Researcher: The target is the antibiotic biosynthesis monooxygenase from Pseudobythopirellula maris.

Target sequence: MIALNVFVTAKPGFRDRFIEAGRSLFEELAKQPTFIDARLHASADEPDLVVVYERWNETKESFIANILPNPCYQPYLKLLEESGVDRKIFWLTPQGEWDSQE

Starting nanobody, numbered sequentially along the chain: QVQLQESGGGLVQAGGSLRLSCAASGSSSTKFKSGWYRQAPGKQRELVAAIFSDGKIIYANSVKGRFTISRDNAANTVYLQMNSLKPEDTAVYYCNVVIEGKGNFFDVYWGQGTQVTVSS

Here is the predicted structure of the unmutated complex.
Amino acid sequence: MIALNVFVTAKPGFRDRFIEAGRSLFEELAKQPTFIDARLHASADEPDLVVVYERWNETKESFIANILPNPCYQPYLKLLEESGVDRKIFWLTPQGEWDSQE
Amino acid sequence: QVQLQESGGGLVQAGGSLRLSCAASGSSSTKFKSGWYRQAPGKQRELVAAIFSDGKIIYANSVKGRFTISRDNAANTVYLQMNSLKPEDTAVYYCNVVIEGKGNFFDVYWGQGTQVTVSS
């Protein structure tokens, strides 16, 4: 299992278009057998920052070989190139998770 | 700005062999992954083989033992040796390169594709 934190700062005025492109991307990615979940966030503090946390039953190598080549990435990556002014990705190994116990 | 050119496709009888080549030109950035993908009519594009910068190799189950991916770093070229070809291997074969870009993001490049047709 691998997790990703993806940080994108959009050009002013483009954040909502980028969020919508992210929604469309994850609607398609969620169909993949190894997809676990994703959480898409608009930052409360940085007005143009969008953050995604996503988890996959993949390794970094198998994600790049099997998931990243999916054509559904192309519109998202094109918008990112046109309207993303800063972007970072962190490849993460999960170390623990906690849910409410009710 | 990486440009990829596939070659070596064509028509071949079942049981035959072909060797595909993918020559890369443009940016000299280190390639994180090079790979071959194929798309048959009415199907989604699928992985055939990939080779990573550290030498790790991945094959699709349908081609293991028949296909071999290799690279020549000096020639900036990736190869796919296809042996024991079957009609089911008929597809357009695409070269793909992934380069590590800014912020640990990946830049993804695709070739134009080369047709492989295996007749029974």

Modeller: Every structure and every verdict on binding here is a prediction, not a measurement.

Researcher: The first mutation is N104G in the binder's CDR3, where the asparagine only grazes target I89 and W91. What happens?

Modeller: It is computed to be favorable, and this becomes the working design. G104 just brushes target I89, so added contact doesn't explain the gain. Glycine may let the loop bend more comfortably.

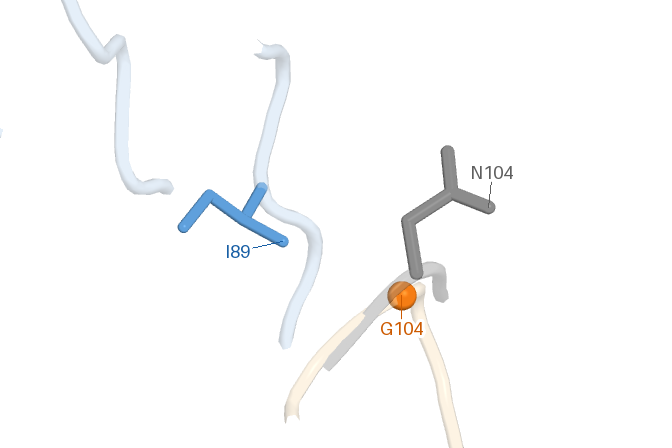
N104G beside target I89, with the old side chain gray, the new residue orange and the target blue. Here and below, any dashes link polar atoms that lie close in one sampled model; a bond that most other predictions lack is treated as absent in the text.

Researcher: Next door, binder G103 makes a backbone-to-backbone hydrogen bond with target I89. What about G103Y?

Modeller: The design is a poorer predicted binder, so glycine stays. Tyrosine rests against target K88, but the hydrogen bond disappears and binder F105 loses target V6. The side chain probably shifts the loop along the target's strand.

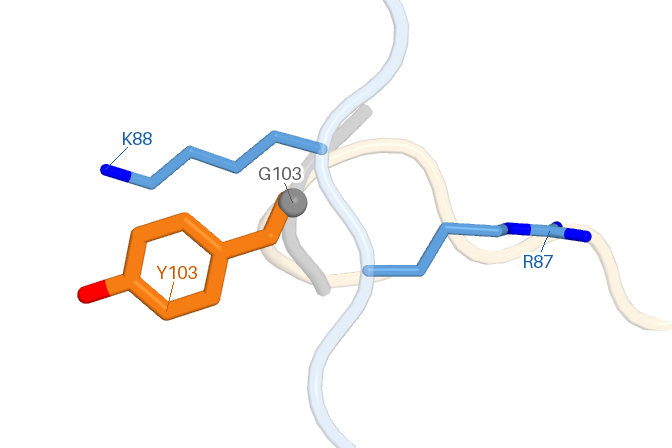
G103Y with target R87 and K88.

Researcher: And G103A, adding only a methyl group to that hydrogen-bonded glycine?

Modeller: That is also less likely to bind than the working design, by the model. It yields no reliable pose to inspect, but the position may need a backbone shape that glycine adopts most easily.

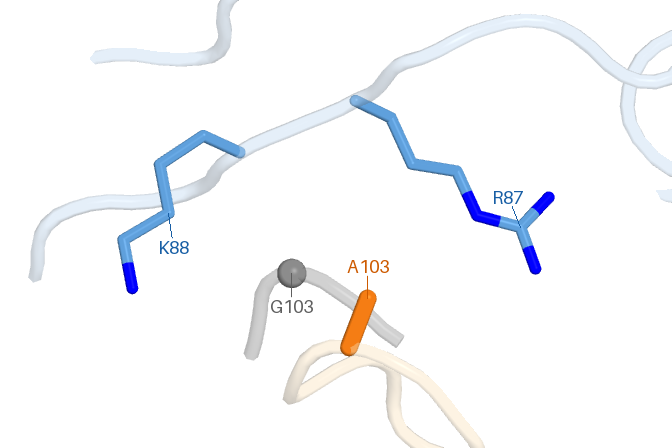
G103A laid onto the earlier design's pose, near target R87 and K88.

Researcher: In CDR1, binder F32 lies against target I64. How does F32W fare?

Modeller: The modelled interaction gets weaker, and phenylalanine is kept. Tryptophan still meets target I64 and also reaches K60, so the contacts don't explain the loss.

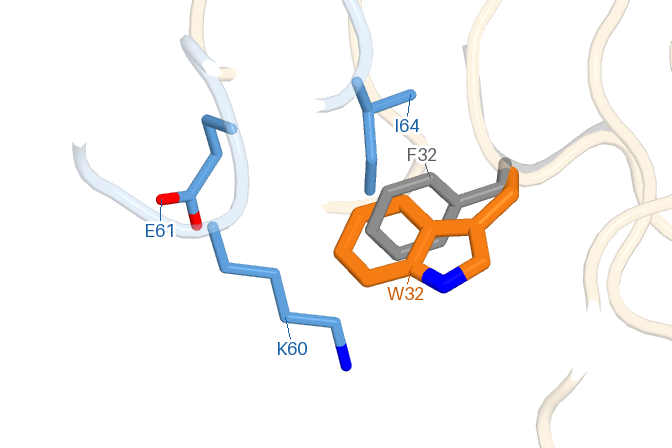
F32W with target K60, E61 and I64.

Researcher: Now A50M with F106Y. Binder A50 in CDR2 hardly reaches target A65, while F106 in CDR3 sits against target I64, L68 and W91.

Modeller: The pair is predicted to be very damaging and is dropped. No dependable pose emerges. Either a bulkier residue at 50 or a hydroxyl among hydrophobic neighbors could be responsible, and this design can't separate them.

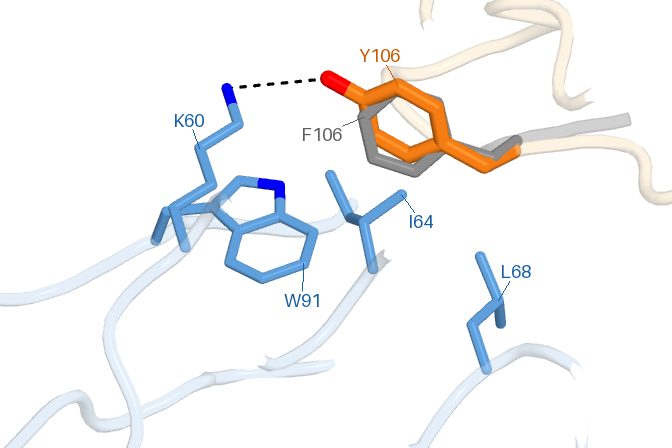
F106Y with target K60, I64, L68 and W91.

Researcher: Binder V108, in CDR3, contacts target L68. What does V108L do?

Modeller: It gives a better predicted binder and joins N104G in the working design. Leucine keeps target L68 and extends to P69. The longer side chain likely covers more of this nonpolar patch, where a helix gives way to a loop.

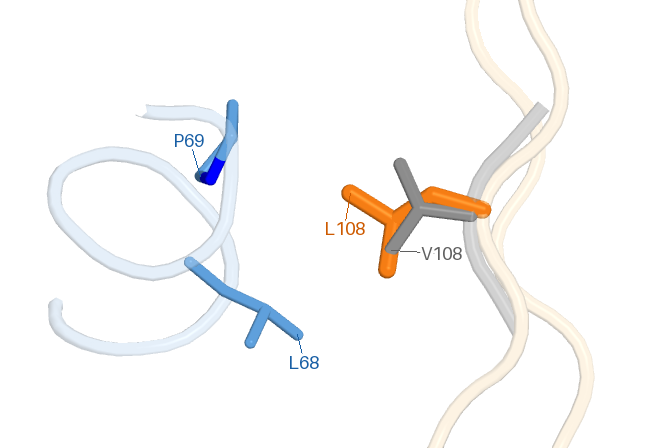
V108L beside target L68 and P69.

Researcher: Binder F105, also in CDR3, nestles among target V6, L80, R87, K88 and I89. What about F105L?

Modeller: That is computed to be unfavorable and isn't kept. Leucine retains only target R87 and I89. Elsewhere, binder F52, I58 and F106 lose target I64, E61 and L68, respectively, although binder K33 gains target A65 and the G104 backbone hydrogen-bonds to target W91. Leucine seems too small to fill the ring's place.

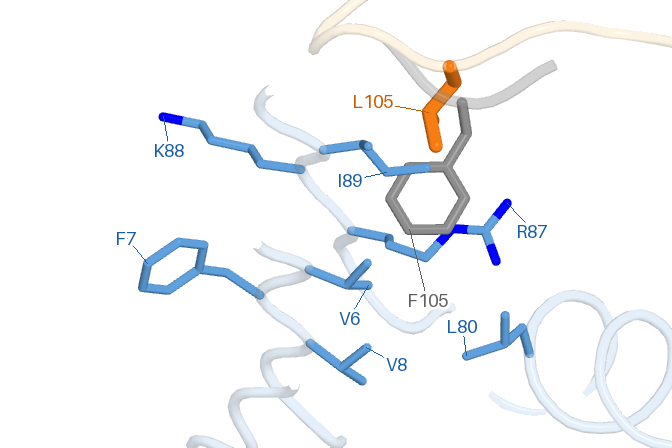
F105L among target V6, L80, R87, K88 and I89.

Researcher: Suppose that same ring is replaced through F105M, together with G104A at the glycine that skims target I89.

Modeller: The modelled interaction gets much weaker, so neither is adopted. Methionine holds only target R87, and alanine lightly touches target I89 and W91. Lost aromatic packing is a plausible cause, though alanine may also restrict the loop.

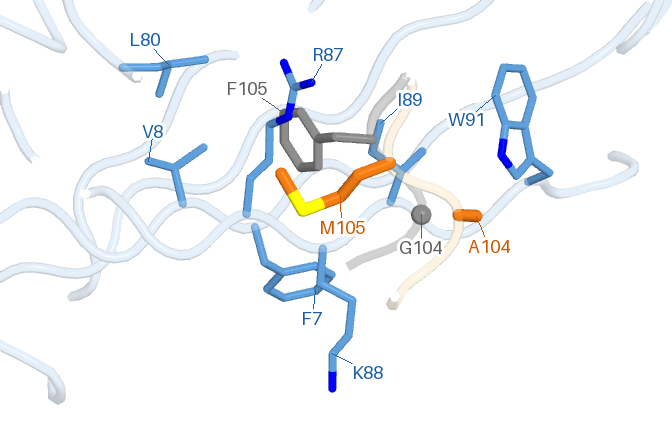
G104A and F105M with target residues including L80, R87, I89 and W91.

Researcher: L108E puts a charge where the binder's leucine covers target L68 and P69. How does it compare?

Modeller: It is predicted to be damaging, and leucine stays. Glutamate keeps target L68 but loses P69. A carboxylate probably gets little in return for shedding water against this nonpolar surface.

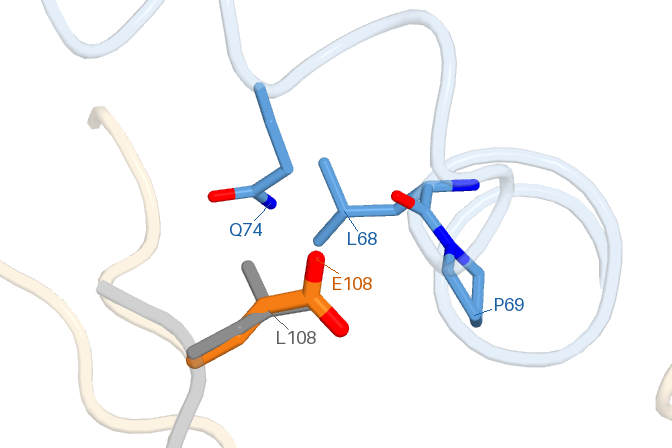
L108E with target L68, P69 and Q74.

Researcher: What about F52A with G103Q? Binder F52 in CDR2 leans on target E61 and I64, and G103 has its backbone bond to target I89.

Modeller: By the model, this design is far less likely to bind, and it is set aside. It can't be placed with confidence. Removing the ring and constraining the glycine position could each contribute.

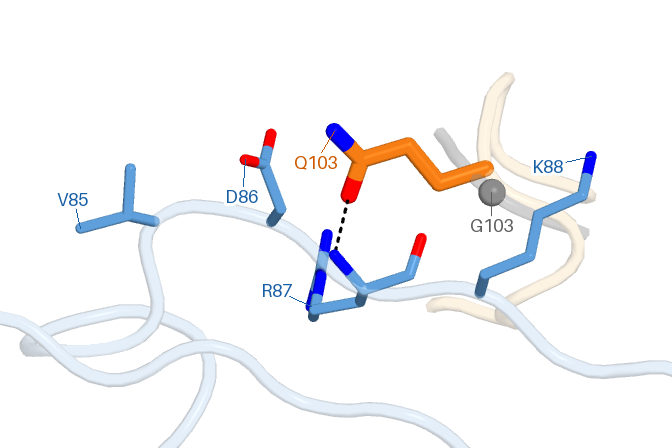
G103Q near target V85, D86, R87 and K88.

Researcher: Another design combines I58P and L108D. Binder I58 in CDR2 contacts target E61, while L108 lies over target L68 and P69.

Modeller: The combination is computed to be strongly unfavorable, leaving the working design unchanged. Without a trustworthy pose, I can only infer that proline may distort the backbone, and that aspartate may suit the nonpolar patch as poorly as glutamate.

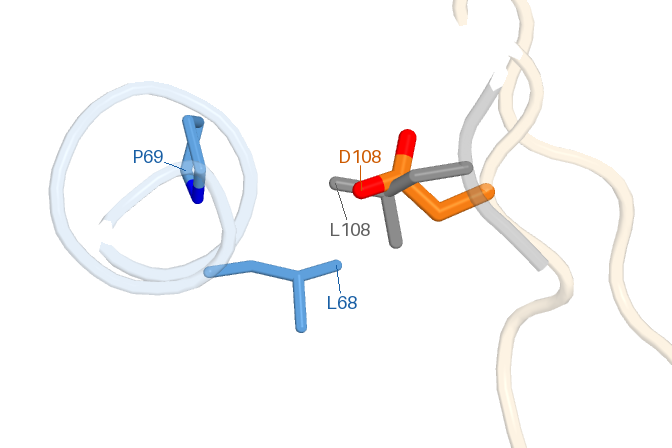
L108D beside target L68 and P69.

Researcher: What does F52I do alone, replacing the binder's ring against target E61 and I64 with a branched side chain?

Modeller: It makes a much poorer predicted binder, so F52 remains. The pose is uncertain, but this single mutation suggests that hydrophobicity isn't enough here. The ring's flat shape or reach probably matters.

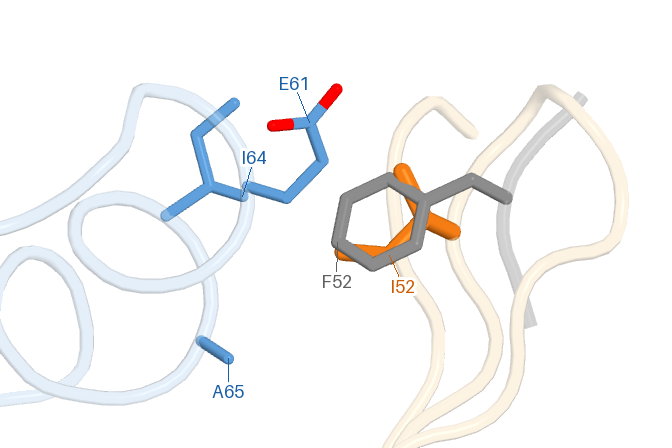
F52I with target E61, I64 and A65.

Researcher: And F52I together with K102R, at a CDR3 lysine that only brushes target R87?

Modeller: Against the working design, the modelled interaction again gets far weaker, and both are discarded. There is no convincing pose. Arginine fails to rescue F52I, and its own effect remains unknown.

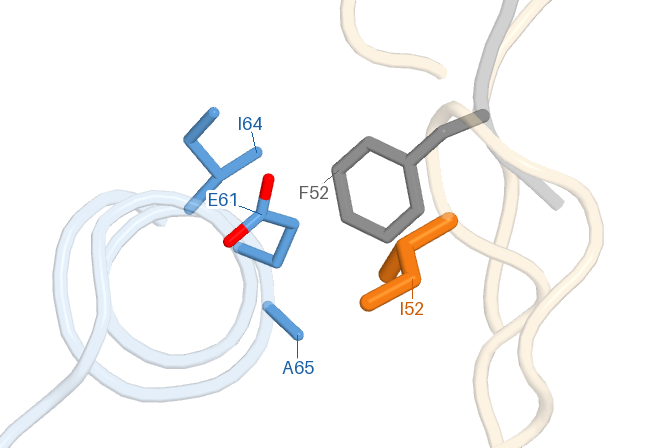
F52I in the paired design, near target E61, I64 and A65.

Researcher: Next come K33M and I58L. Binder K33 in CDR1 makes glancing contact with target I64 and A65, and I58 rests on target E61.

Modeller: Together they are predicted to be advantageous, and both enter the working design. Methionine settles onto target A65, while leucine keeps target E61. Binder F32 gains target K60 and binder K102 gains target R87, though binder F52 loses target I64. An uncharged side chain may suit the helix surface better than lysine, but neither mutation can take the credit alone.

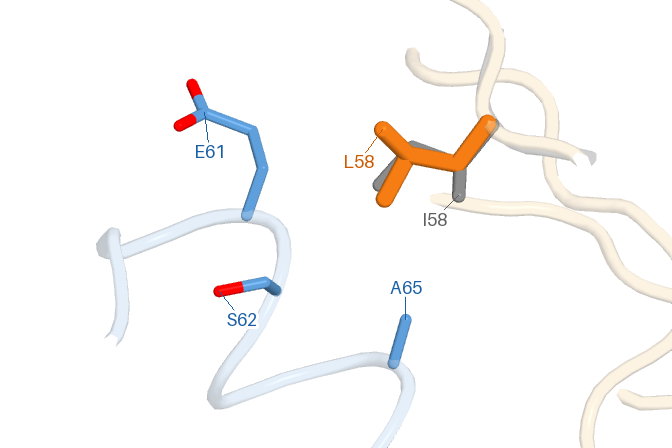
I58L with target E61, S62 and A65.

Researcher: How about F52N with G103Q? Binder F52 now lies against just E61 on the target, and G103 still bonds to the backbone of target I89.

Modeller: That pair is predicted to be severely damaging and isn't carried forward. Asparagine scarcely meets target E61, while glutamine keeps the backbone bond and contacts target K88. Binder K56 loses its salt bridge to target E61, and binder K102 loses target R87. In exchange, binder M33 reaches E61, binder D54 no longer sits near that like charge, and the G104 backbone bonds to target W91. Losing the ring may outweigh those gains, though glutamine could share the blame.

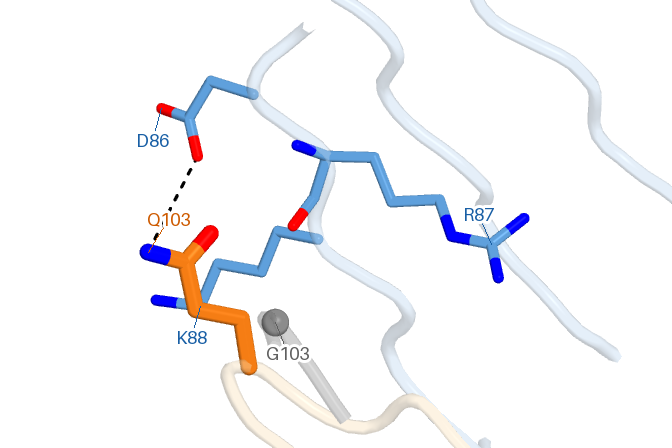
G103Q with target D86, R87 and K88.

Researcher: Binder K56, in CDR2, both lies against target E61 and forms that salt bridge. What follows from K56S?

Modeller: It is predicted to be tolerated, with essentially no change, and the working design keeps lysine. Serine makes no consistent target contact. The salt bridge may be worth little because water competes for both charges.

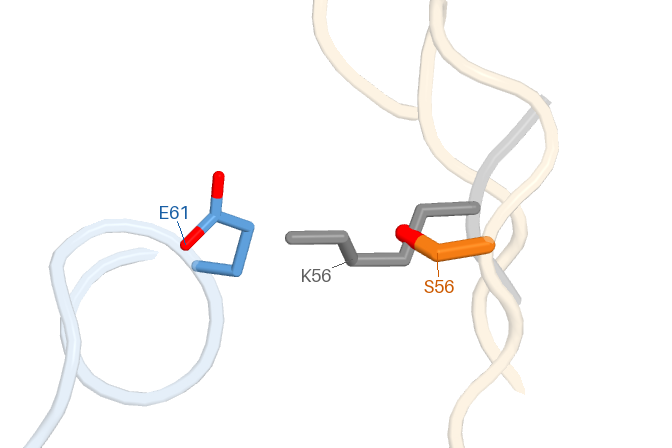
K56S beside target E61.

Researcher: Now F32V with G103R. Binder F32 contacts target K60 and I64, and G103 pairs with the backbone of target I89.

Modeller: This design is less likely to bind, by the model, and is dropped. Valine only grazes target I64. Arginine hydrogen-bonds to the backbone of target G84, and its own backbone pairs with target R87 instead of I89. Binder F105 loses target V6 and K88, and binder K102 loses target R87, while binder F52 regains target I64. The loop appears to slip out of register, but reduced packing at 32 could matter too.

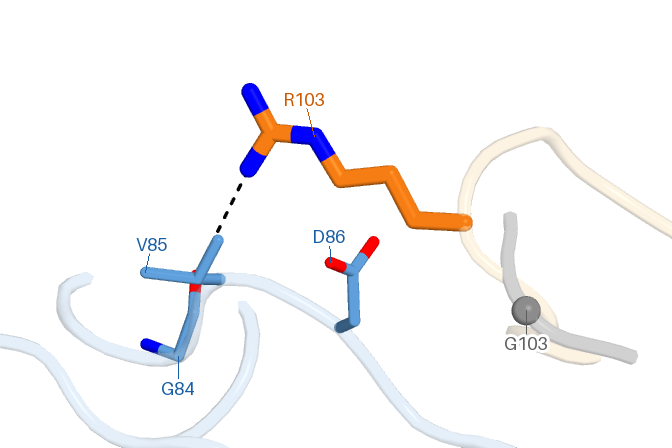
G103R near target G84, V85 and D86, with the old binder laid onto the new pose.

Researcher: What about F106Y by itself? That binder ring currently sits against target K60, I64 and W91.

Modeller: The modelled interaction stays about the same, so phenylalanine remains. Tyrosine preserves those contacts and adds a hydrogen bond to target K60, which perhaps just repays the cost of taking the hydroxyl out of water. That casts suspicion on A50M in the earlier pair, although the working design has since changed.

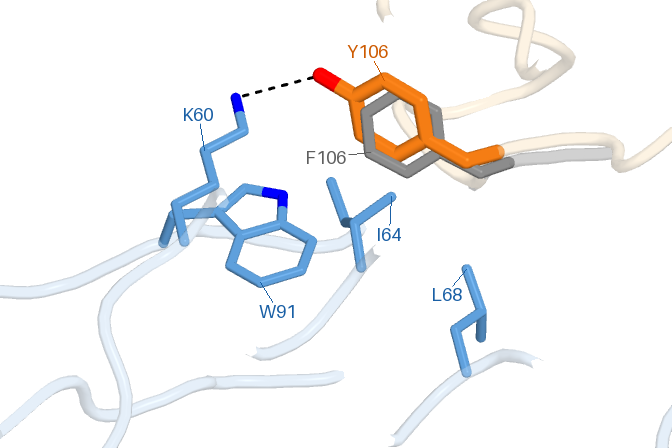
F106Y among target K60, I64, L68 and W91.

Researcher: And L108R, placing a positive charge where the binder's leucine meets target L68 and P69?

Modeller: It is computed to be unfavorable, and leucine is retained. Arginine keeps target P69 and hydrogen-bonds to the backbone of target I64, but gives up L68. Binder framework residue W110 also loses target P69. As with glutamate, a charged group seems a poor substitute for nonpolar coverage.

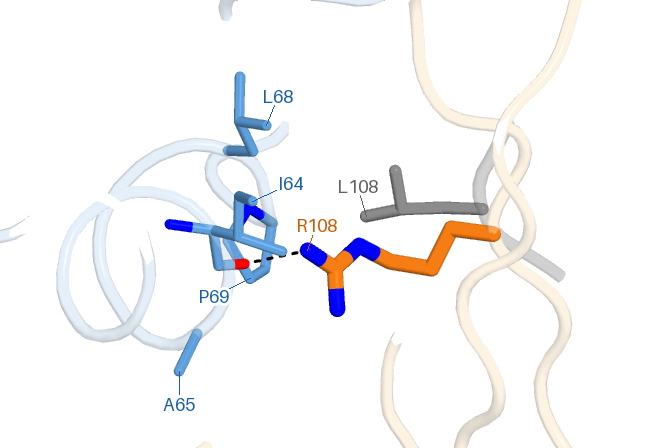
L108R with target I64, A65, L68 and P69.

Researcher: Which design comes out best overall?

Modeller: The one carrying K33M, I58L, N104G and V108L. It is a far better predicted binder than the starting nanobody, and its interface is modelled with confidence.

Final sequence: QVQLQESGGGLVQAGGSLRLSCAASGSSSTKFMSGWYRQAPGKQRELVAAIFSDGKILYANSVKGRFTISRDNAANTVYLQMNSLKPEDTAVYYCNVVIEGKGGFFDLYWGQGTQVTVSS

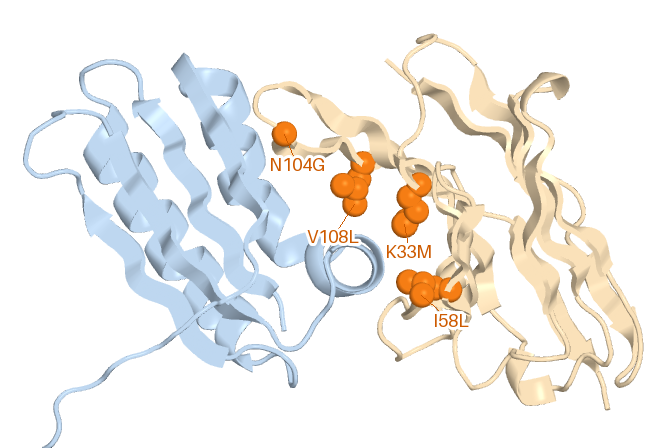
The whole final complex, with the target pale blue, the binder pale orange and the side chains that differ from the start as orange spheres.

Researcher: So what does this target want from a binder?

Modeller: The predictions favor well-fitted nonpolar packing in two areas. Along the target's strands, they favor phenylalanine at binder 105, reaching target V6, R87, K88 and I89 as well as helical L80. Just before it they prefer two glycines, with binder G103 bonded to the backbone of target I89.

Across the target's stretch from K60 to P69, they favor phenylalanine at binder 32 and 52, phenylalanine or tyrosine at 106, and leucine at 108 over target L68 and P69. Binder M33 and L58 are favored as a pair. Binder Y37, L47, V98 and W110 also contact this stretch, though no mutation tests them, while the salt bridge from binder K56 appears dispensable.

The predictions argue against a side chain at binder 103, a charge at 108, tryptophan at 32, and giving up the rings at 52 or 105. They give no reason to trade nonpolar packing for an extra hydrogen bond.